Target, an MxaD family protein from a Cellvibrionales bacterium: MVELTVIRNISASIDTVWAVLDDYGNLSWIPGADNVEVIGEGVGMTRRLHMPGLDSPIDETLTAKDIAAKTFSYTIPKNAVIPFDDYNATVSVTGDGGSATVNWYCSFDQGDVPEADAKSMIEGSYTMMLDALADKLEA

Starting nanobody, numbered sequentially like the target: QVQLQESGGGLVQAGGSLRLSCAASGSISDYNIMTWYRQAPGKQREWVATMLSNGRLVYASSVEGRFTLSRDNAKNTVYLQMNSLKPEDTAVYYCNLLEFYVSYWGQGTQVTVSS

Backbone model:
């Protein structure tokens, strides 16, 4: 089992950052994640990503959300993009009135993938996505 | 940052062959997905072929049997060998690297197939 966390400070208010992340089915802030189907609402809802070249979509299901604490959790079944079992993640936003800190935690069973490679893959991707979020919001 | 550079495009007669290259630079894991797309003028971008992270190769039905993916791990480069080219293969060919949620695009290379 692998656990990791990526932390990013963003020069925007907590409410501004949370408003983007809270809109679970809207991944327009991630470059290339523009074919998303939303199924359901609230806890249990799924954002279904249709990726070019893949026959099967990637389902990401919201498992918990606490609006007061500004945190949510989700799961992703093993797939061609995320070749891990038991992937689960928790995103939280903290900070003060002028800046926010995003904490993106996950855990998963890496199976036959070497731990260092699995961590590098996800840390790199989380970092790139949070940089894109920061670029969008730090105008 | 990962950067992708396509090369190998050009003008070729129908029935001919070209080999496209997509070279990736920067820090990437071995667990990525490399995909070729193409876009003809006035048309939507069309999926062509994908190399999955486990090495499996998947082709669009329009190119299966004519196009072949391969990889040179030492050069971190994916190739698209295009044989028996047809005028309808004329397009700008783009490579895409997908690592988790994050996708990187090359600038494209023009392939023109004359009849």
């Amino acid at each position: 089992m692998v656990e990791l966390t990526v932390i990013r400070n963003i020069s925007a208010s907590i409410d501004t950052v949370w408003a983007v992340l809270d809109d679970y089915g809207n991944l327009s802030w991630i470059p290339g994640a523009d074919n998303v189907e939303v199924i359901g609402e609230g806890v249990g809802m799924t954002r279904r990503l249709h990726m070019p070249g893949l026959d099967s979509p990637i389902d990401e299901t919201l498992t918990a959300k606490d609006i007061a604490a500004k945190t949510f959790s989700y799961t992703i079944p093993k797939n061609a993009v995320i070749p891990f079992d038991d992937y689960n993640a928790t995103v939280s936003v903290t900070g003060d009135g002028g800046s926010a800190t995003v904490n993106w935690y996950c855990s998963f069973d890496q199976g036959d993938v070497p731990e260092a490679d699995a961590k590098s893959m996800i840390e790199g991707s989380y970092t790139m996505m949070l940089d894109a979020l920061a670029d969008k919001l730090e105008a | 940052q990962v950067q992708l550079q396509e090369s190998g495009g050009g003008l070729v007669q129908a029935g001919g062959s070209l080999r496209l290259s997509c070279a990736a630079s920067g820090s990437i894991s071995d667990y990525n997905i490399m995909t070729w797309y193409r876009q003809a003028p006035g048309k939507q971008r069309e999926w062509v072929a994908t190399m999955l992270s486990n090495g499996r190769l998947v082709y669009a039905s329009s190119v299966e049997g004519r196009f072949t993916l391969s990889r040179d791990n030492a050069k971190n480069t994916v190739y698209l060998q295009m044989n028996s080219l047809k005028p309808e293969d004329t397009a700008v060919y783009y490579c895409n690297l997908l690592e988790f949620y994050v996708s990187y695009w090359g600038q494209g290379t023009q392939v023109t197939v004359s009849s």

All structures here are models, so every effect on binding is a prediction rather than a measurement.

## Trial 1

What do Y31R+F100L, in the nanobody's CDR1 and CDR3, do to the starting design?

Result: The pair is predicted to be harmful. One change adds a positive charge and the other shrinks a hydrophobic side chain, but neither design docks reliably, so contacts cannot explain the outcome. The starting design remains the incumbent.

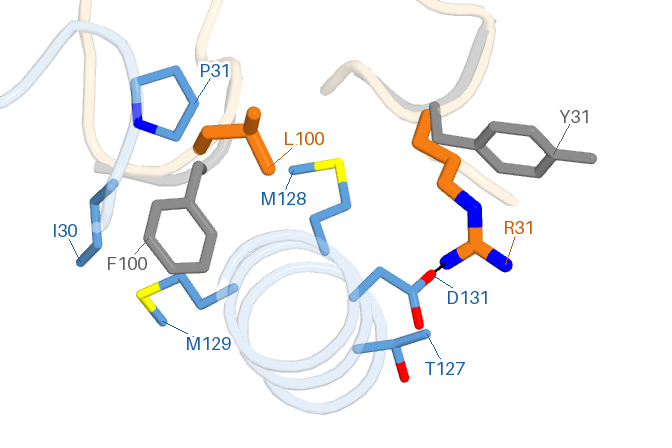
Y31R+F100L near target P31, M128 and M129, with the old binder overlaid on the new pose, old side chains gray, new ones orange and target residues blue. Here and below, any dashes link polar atoms that lie close in one sampled model; the text follows the consensus of the predictions, so the two can differ.

## Trial 2

How does L98P, in CDR3, compare?

Result: It is inferior by the score and is dropped. Proline restricts the backbone and removes an amide hydrogen, which may disturb the loop, but there is still no dependable pose to interpret.

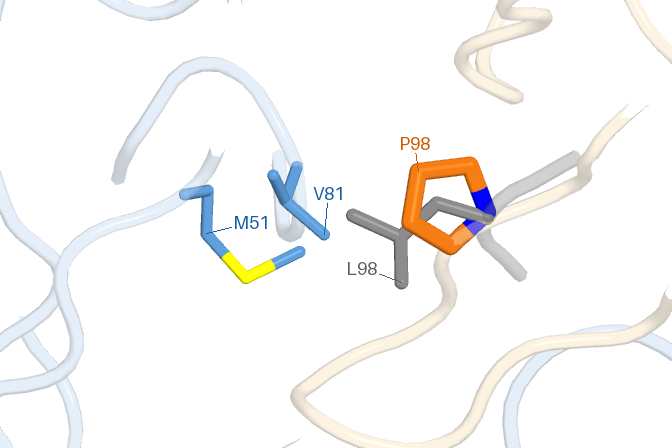
L98P beside target M51 and V81.

## Trial 3

What happens with I33V+R56K+Y101K, one change in each CDR?

Result: The combination is predicted to improve binding and becomes the incumbent. A credible pose emerges, in which binder K101 lies against target M129 and forms a salt bridge with E60, despite the like charge of target R47 nearby. Binder V33 grazes target V81, and binder K56 makes no consistent contact. The salt bridge is a plausible cause, though no change is tested alone.

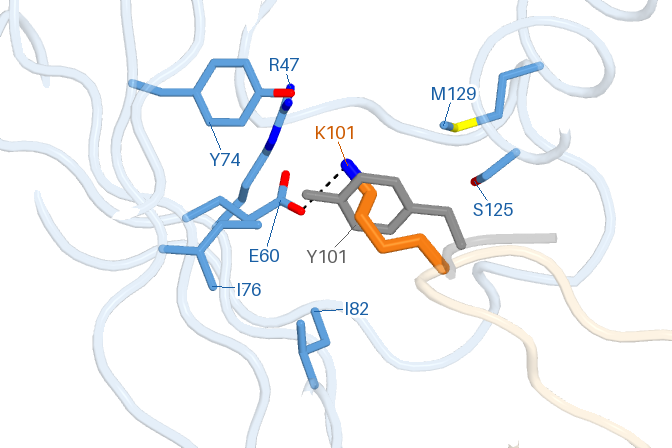
Y101K among target R47, E60 and M129.

## Trial 4

How does the incumbent respond to V58I in CDR2 with K101H in CDR3?

Result: V58I+K101H is predicted to bind worse and is discarded. Binder V58 only brushed target G53 and L54, while K101 paired with target E60. Histidine is shorter and mostly uncharged, so it may fail to sustain that pairing, but the variant has no reliable pose to confirm this.

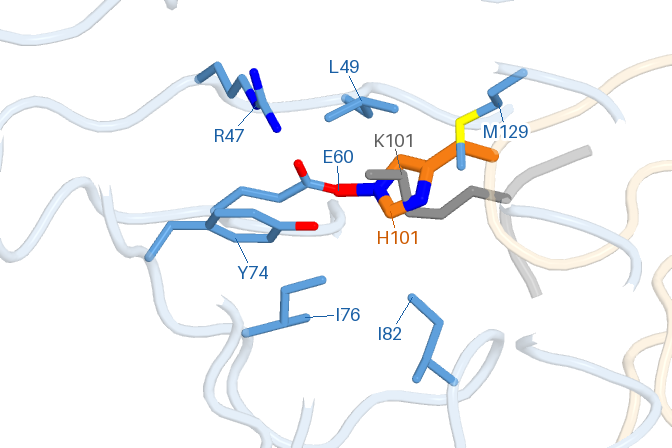
K101H near target R47, L49 and E60.

## Trial 5

What is the effect of V33Q+F100E+V102T, in CDR1 and CDR3?

Result: The set is predicted to be strongly deleterious, and the incumbent stays. Binder F100 sat in a largely hydrophobic pocket including target I82, F84, Y87 and I122, with V102 against target S125 and M128. The variant no longer docks convincingly. Burying a charged glutamate in that pocket is probably costly, although the three effects cannot be separated.

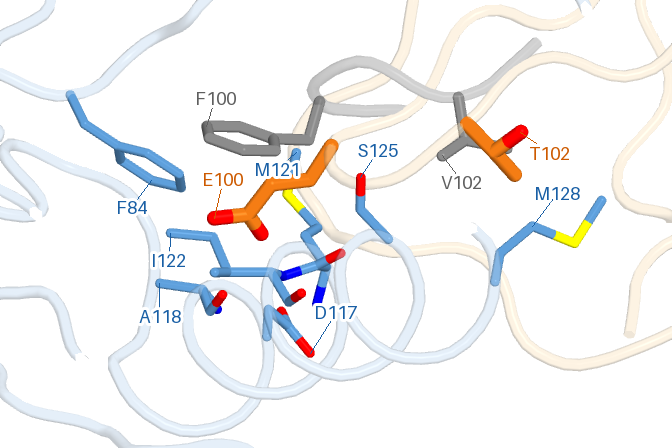
F100E+V102T overlaid on the earlier pose, near target F84, I122 and M128.

## Trial 6

What does a larger side chain do in CDR3, with S103Y?

Result: It is predicted to be neutral and is not kept. Binder S103 only skimmed target G32, whereas tyrosine rests against G32 and A33. The extra contact with this target loop apparently adds little.

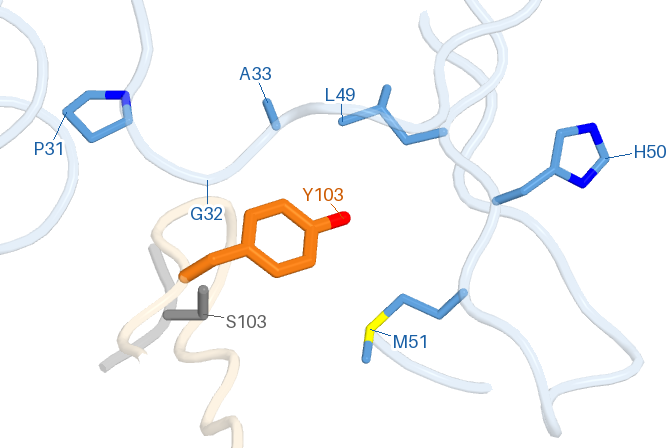
S103Y beside target P31, G32 and A33.

## Trial 7

What follows from removing a CDR2 side chain with V58G?

Result: The variant is superior by the score and becomes the incumbent. Glycine, like valine, has only slight contact with target G53 and L54, so the differences lie elsewhere. Binder T50 gains a hydrogen bond to the backbone of target P52, and binder T35 replaces Y37 against that proline. Binder Y31 moves from target P114 and D117 to P83. Glycine's small size or flexibility may let the nanobody settle differently.

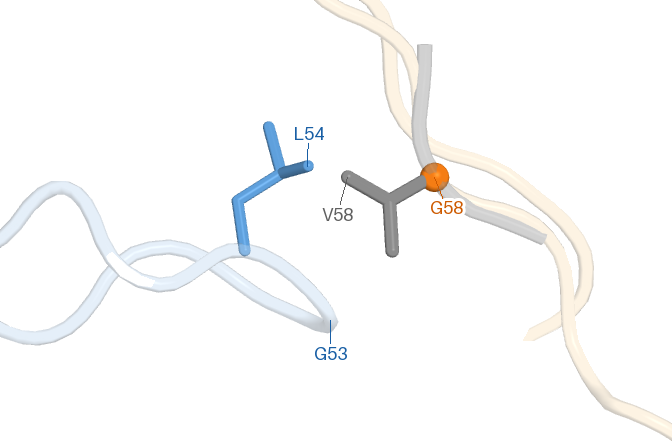
V58G beside target G53 and L54, with the old binder overlaid on the new pose.

## Trial 8

How do F100G+S103F, both in CDR3, fare?

Result: They are predicted to impair binding severely and are rejected. Binder F100 filled the pocket around target I76, I82, Y87 and I122, and S103 shared a main-chain hydrogen bond with target P31. No trustworthy pose remains. Glycine would leave the pocket empty, the likelier problem given that an aromatic ring at 103 was tolerated in trial 6.

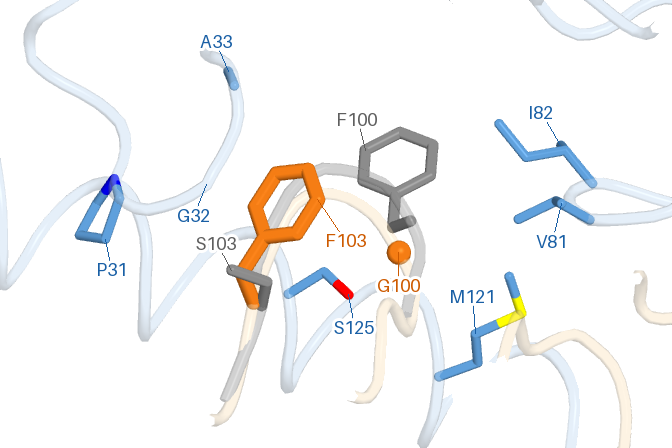
F100G+S103F overlaid on the earlier pose, near target P31, I82 and S125.

## Trial 9

What do two threonines in CDR3, V102T+S103T, bring?

Result: The pair is predicted to be highly beneficial and forms the new incumbent. Binder V102 leaned on target M128 and M129. Threonine, similar in shape but carrying a hydroxyl, keeps M128 and hydrogen-bonds to target S125 through both side chain and backbone. The backbones of binder E99 and K101 now bond to S125 too.

Meanwhile, binder T103 gives up the main-chain bond to target P31, only brushing P31 and G32, and CDR2 loses contact with target A80. The S125 network probably outweighs these losses, though neither change is isolated. V102T also appeared in trial 5, where its companions may have masked any benefit.

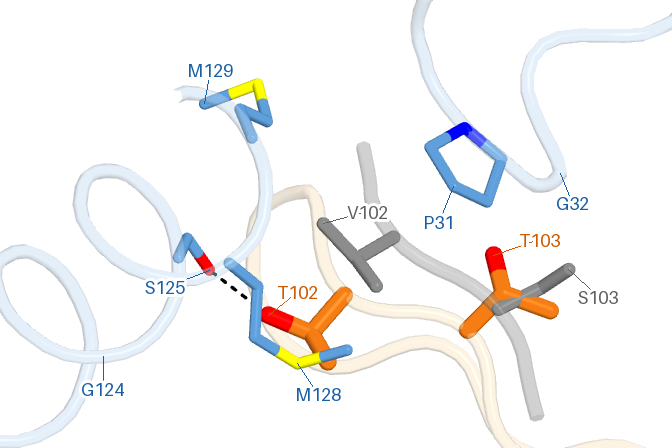
V102T+S103T near target P31, S125 and M128.

## Trial 10

How does the pocket respond to a larger ring, F100W?

Result: The variant is predicted to bind much worse and is dropped. Tryptophan keeps phenylalanine's partners and adds target F84. However, binder E99, K101 and T102 lose their backbone bonds to target S125, and K101 comes near the positive target R47. The bulkier ring seems to push CDR3 out of position.

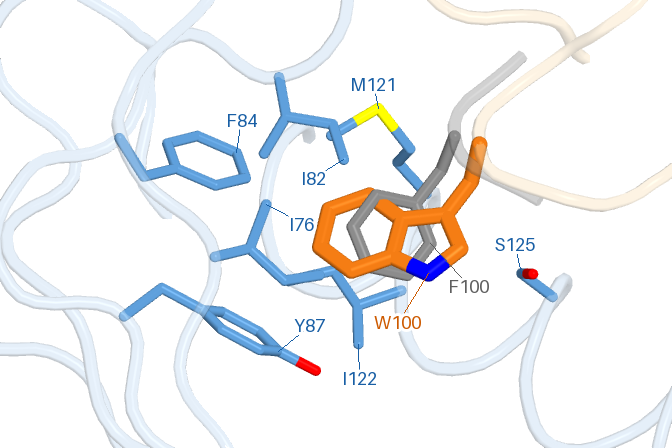
F100W among target I82, F84, Y87 and I122.

## Trial 11

What if CDR3 carries its positive charge on arginine, with K101R?

Result: This is predicted to be very harmful, so lysine stays. Arginine retains the salt bridge to target E60, the backbone bond to S125 and the contact with M129. It loses target L49, however, and lies close to target R47. Poorer packing and charge repulsion may together explain the drop.

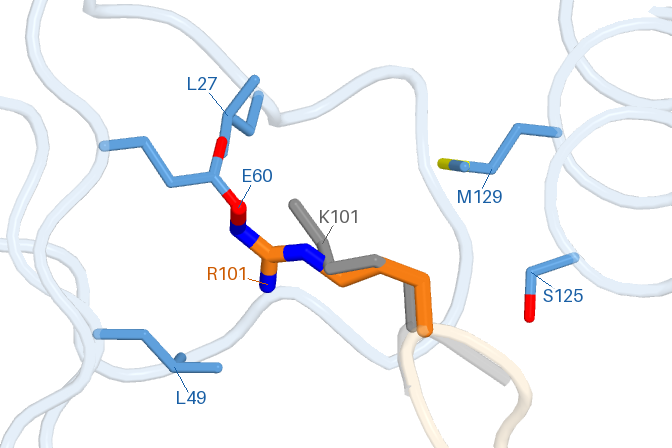
R101 replacing K101 near target L49, E60 and M129.

## Trial 12

What comes of changing CDR3 more broadly, with E99M+F100M+T102Q?

Result: The variant is far inferior by the score and is discarded. Binder positions 99 and 102 lose their backbone bonds to target S125, although Q102 bonds to that residue's main chain. Binder M100 reaches target Y126 but lacks phenylalanine's contacts with I76 and M121. The pose shifts, taking binder T35 and W47 off target P52 and bringing Y37 onto it. The flexible replacements may anchor the loop less precisely.

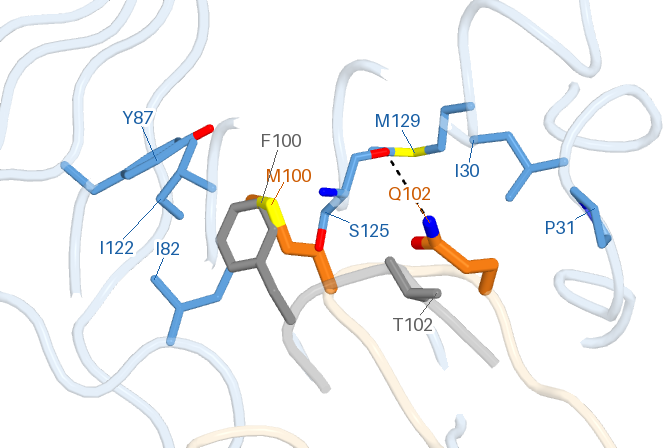
F100M+T102Q near target P31, I82 and S125.

## Trial 13

How do Y31S+T50V+L57Y, in CDR1 and CDR2, compare with the incumbent?

Result: Together they are predicted to impair binding greatly, and none is kept. Binder Y31 lay against target P83 and V113, T50 bonded to the backbone of target P52, and L57 grazed target L54. Serine lacks the ring and valine lacks the hydroxyl, so either could matter, but the variant's placement is too uncertain to tell.

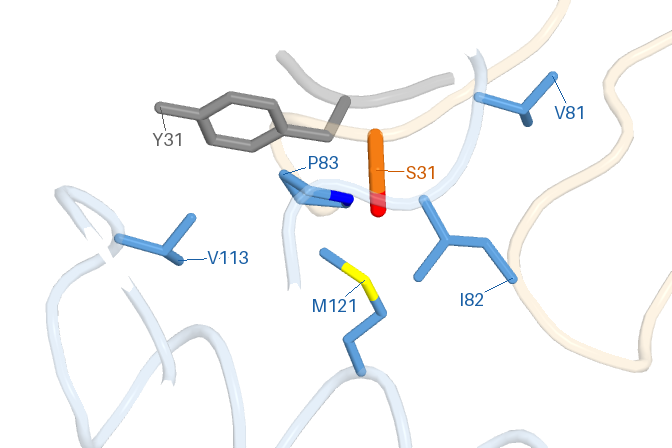
Y31S overlaid on the earlier pose, near target P83 and V113.

## Trial 14

What about two conservative changes in CDR1 and CDR2, Y31F+K56R?

Result: They are predicted to be strongly deleterious and are rejected. In the incumbent, binder Y31 meets target P83 and V113, while K56 lies along target L54 and hydrogen-bonds to target S56. The variant has no dependable pose, and these contacts do not explain why such similar side chains cost so much.

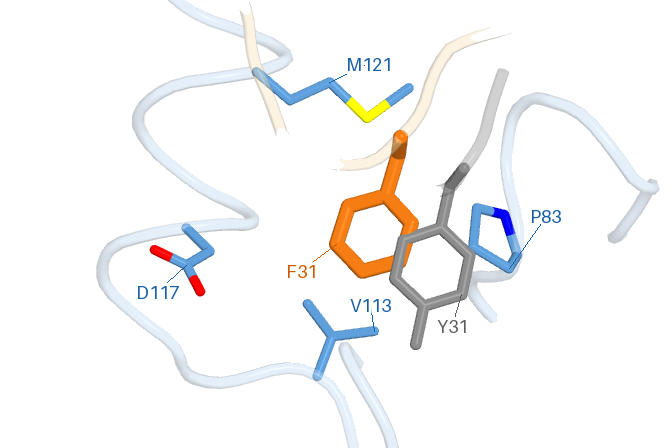
Y31F near target P83, V113 and D117.

## Trial 15

What does removing one methyl group from CDR2, with T50S, do?

Result: The variant is predicted to bind far worse, so threonine stays. Serine preserves both the bond to the backbone of target P52 and the contact with L54. Elsewhere, binder T35 leaves target P52, K56 leaves target L54, E99 loses its bond to target S125, and K101 nears target R47. The methyl group may help seat the wider interface.

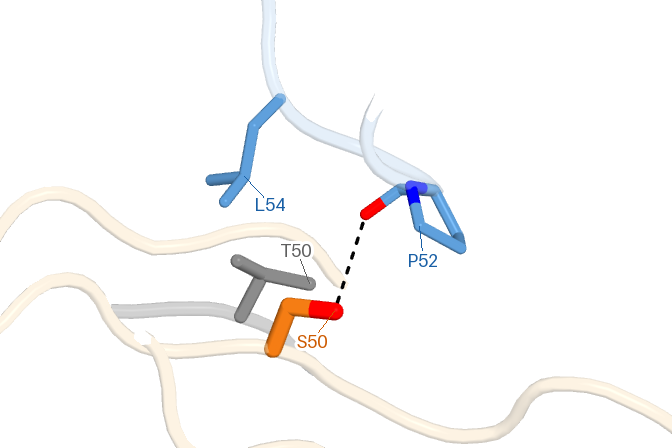
T50S beside target P52 and L54.

## Trial 16

How does K101H fare alone in the current CDR3?

Result: It is predicted to be very harmful, and the incumbent stands. Histidine still contacts target L49 and M129, but a hydrogen bond replaces the salt bridge to target E60, and the backbone bond to S125 disappears. Lysine's charge and reach both appear to matter.

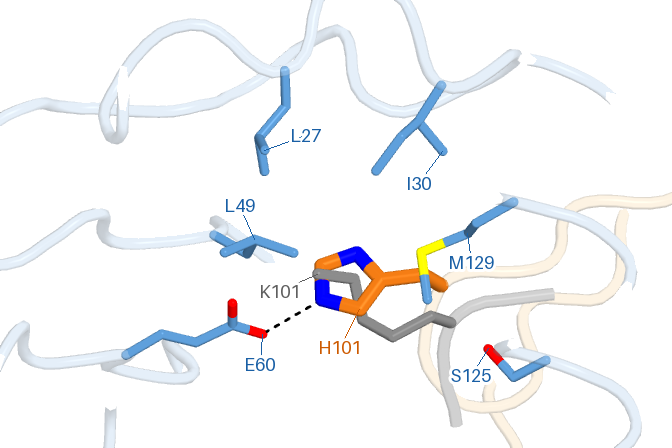
K101H among target L49, E60, S125 and M129.

## What the predictions favor

The best design comes from trial 9 and carries I33V+R56K+V58G+Y101K+V102T+S103T. It has a confidently modeled interface and is predicted to bind far better than the start.

Final sequence: QVQLQESGGGLVQAGGSLRLSCAASGSISDYNVMTWYRQAPGKQREWVATMLSNGKLGYASSVEGRFTLSRDNAKNTVYLQMNSLKPEDTAVYYCNLLEFKTTYWGQGTQVTVSS

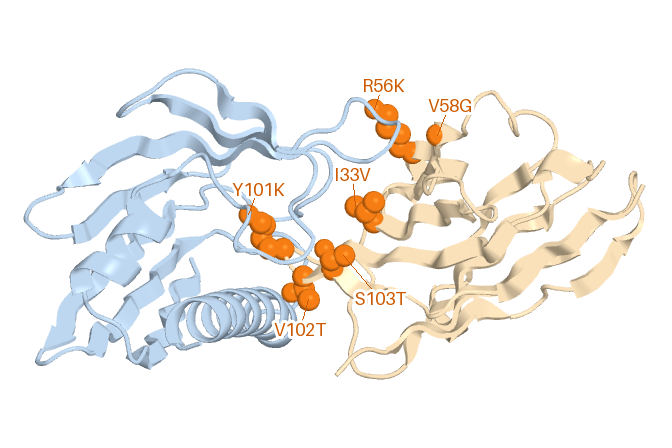
The final complex, with the target pale blue, the binder pale orange and side chains that differ from the start as orange spheres.

The predictions favor a closely fitted CDR3. Binder position 100 suits phenylalanine, which fills the pocket of target I76, I82, Y87, M121 and I122. Position 101 suits lysine, which reaches target E60 while lying against L49 and M129. Threonine at 102, introduced together with T103, joins the backbones of binder 99 and 101 in hydrogen-bonding to target S125.

Around the target's P52–L54 loop, the models favor threonine at binder 50 and glycine at 58, with binder T35, W47, L52 and K56 adding contacts. Binder Y31 covers target P83 and V113, and V33 meets target M51 and V81, though neither position is tested alone.

The changes to avoid are tryptophan at binder 100, arginine or histidine at 101, and serine at 50. Smaller or charged residues at 100 also fare poorly, although they appear only in combinations. Extra contact is not enough by itself: the predictions favor side chains that preserve the S125 hydrogen bonds and keep positive charge near target E60 but away from R47.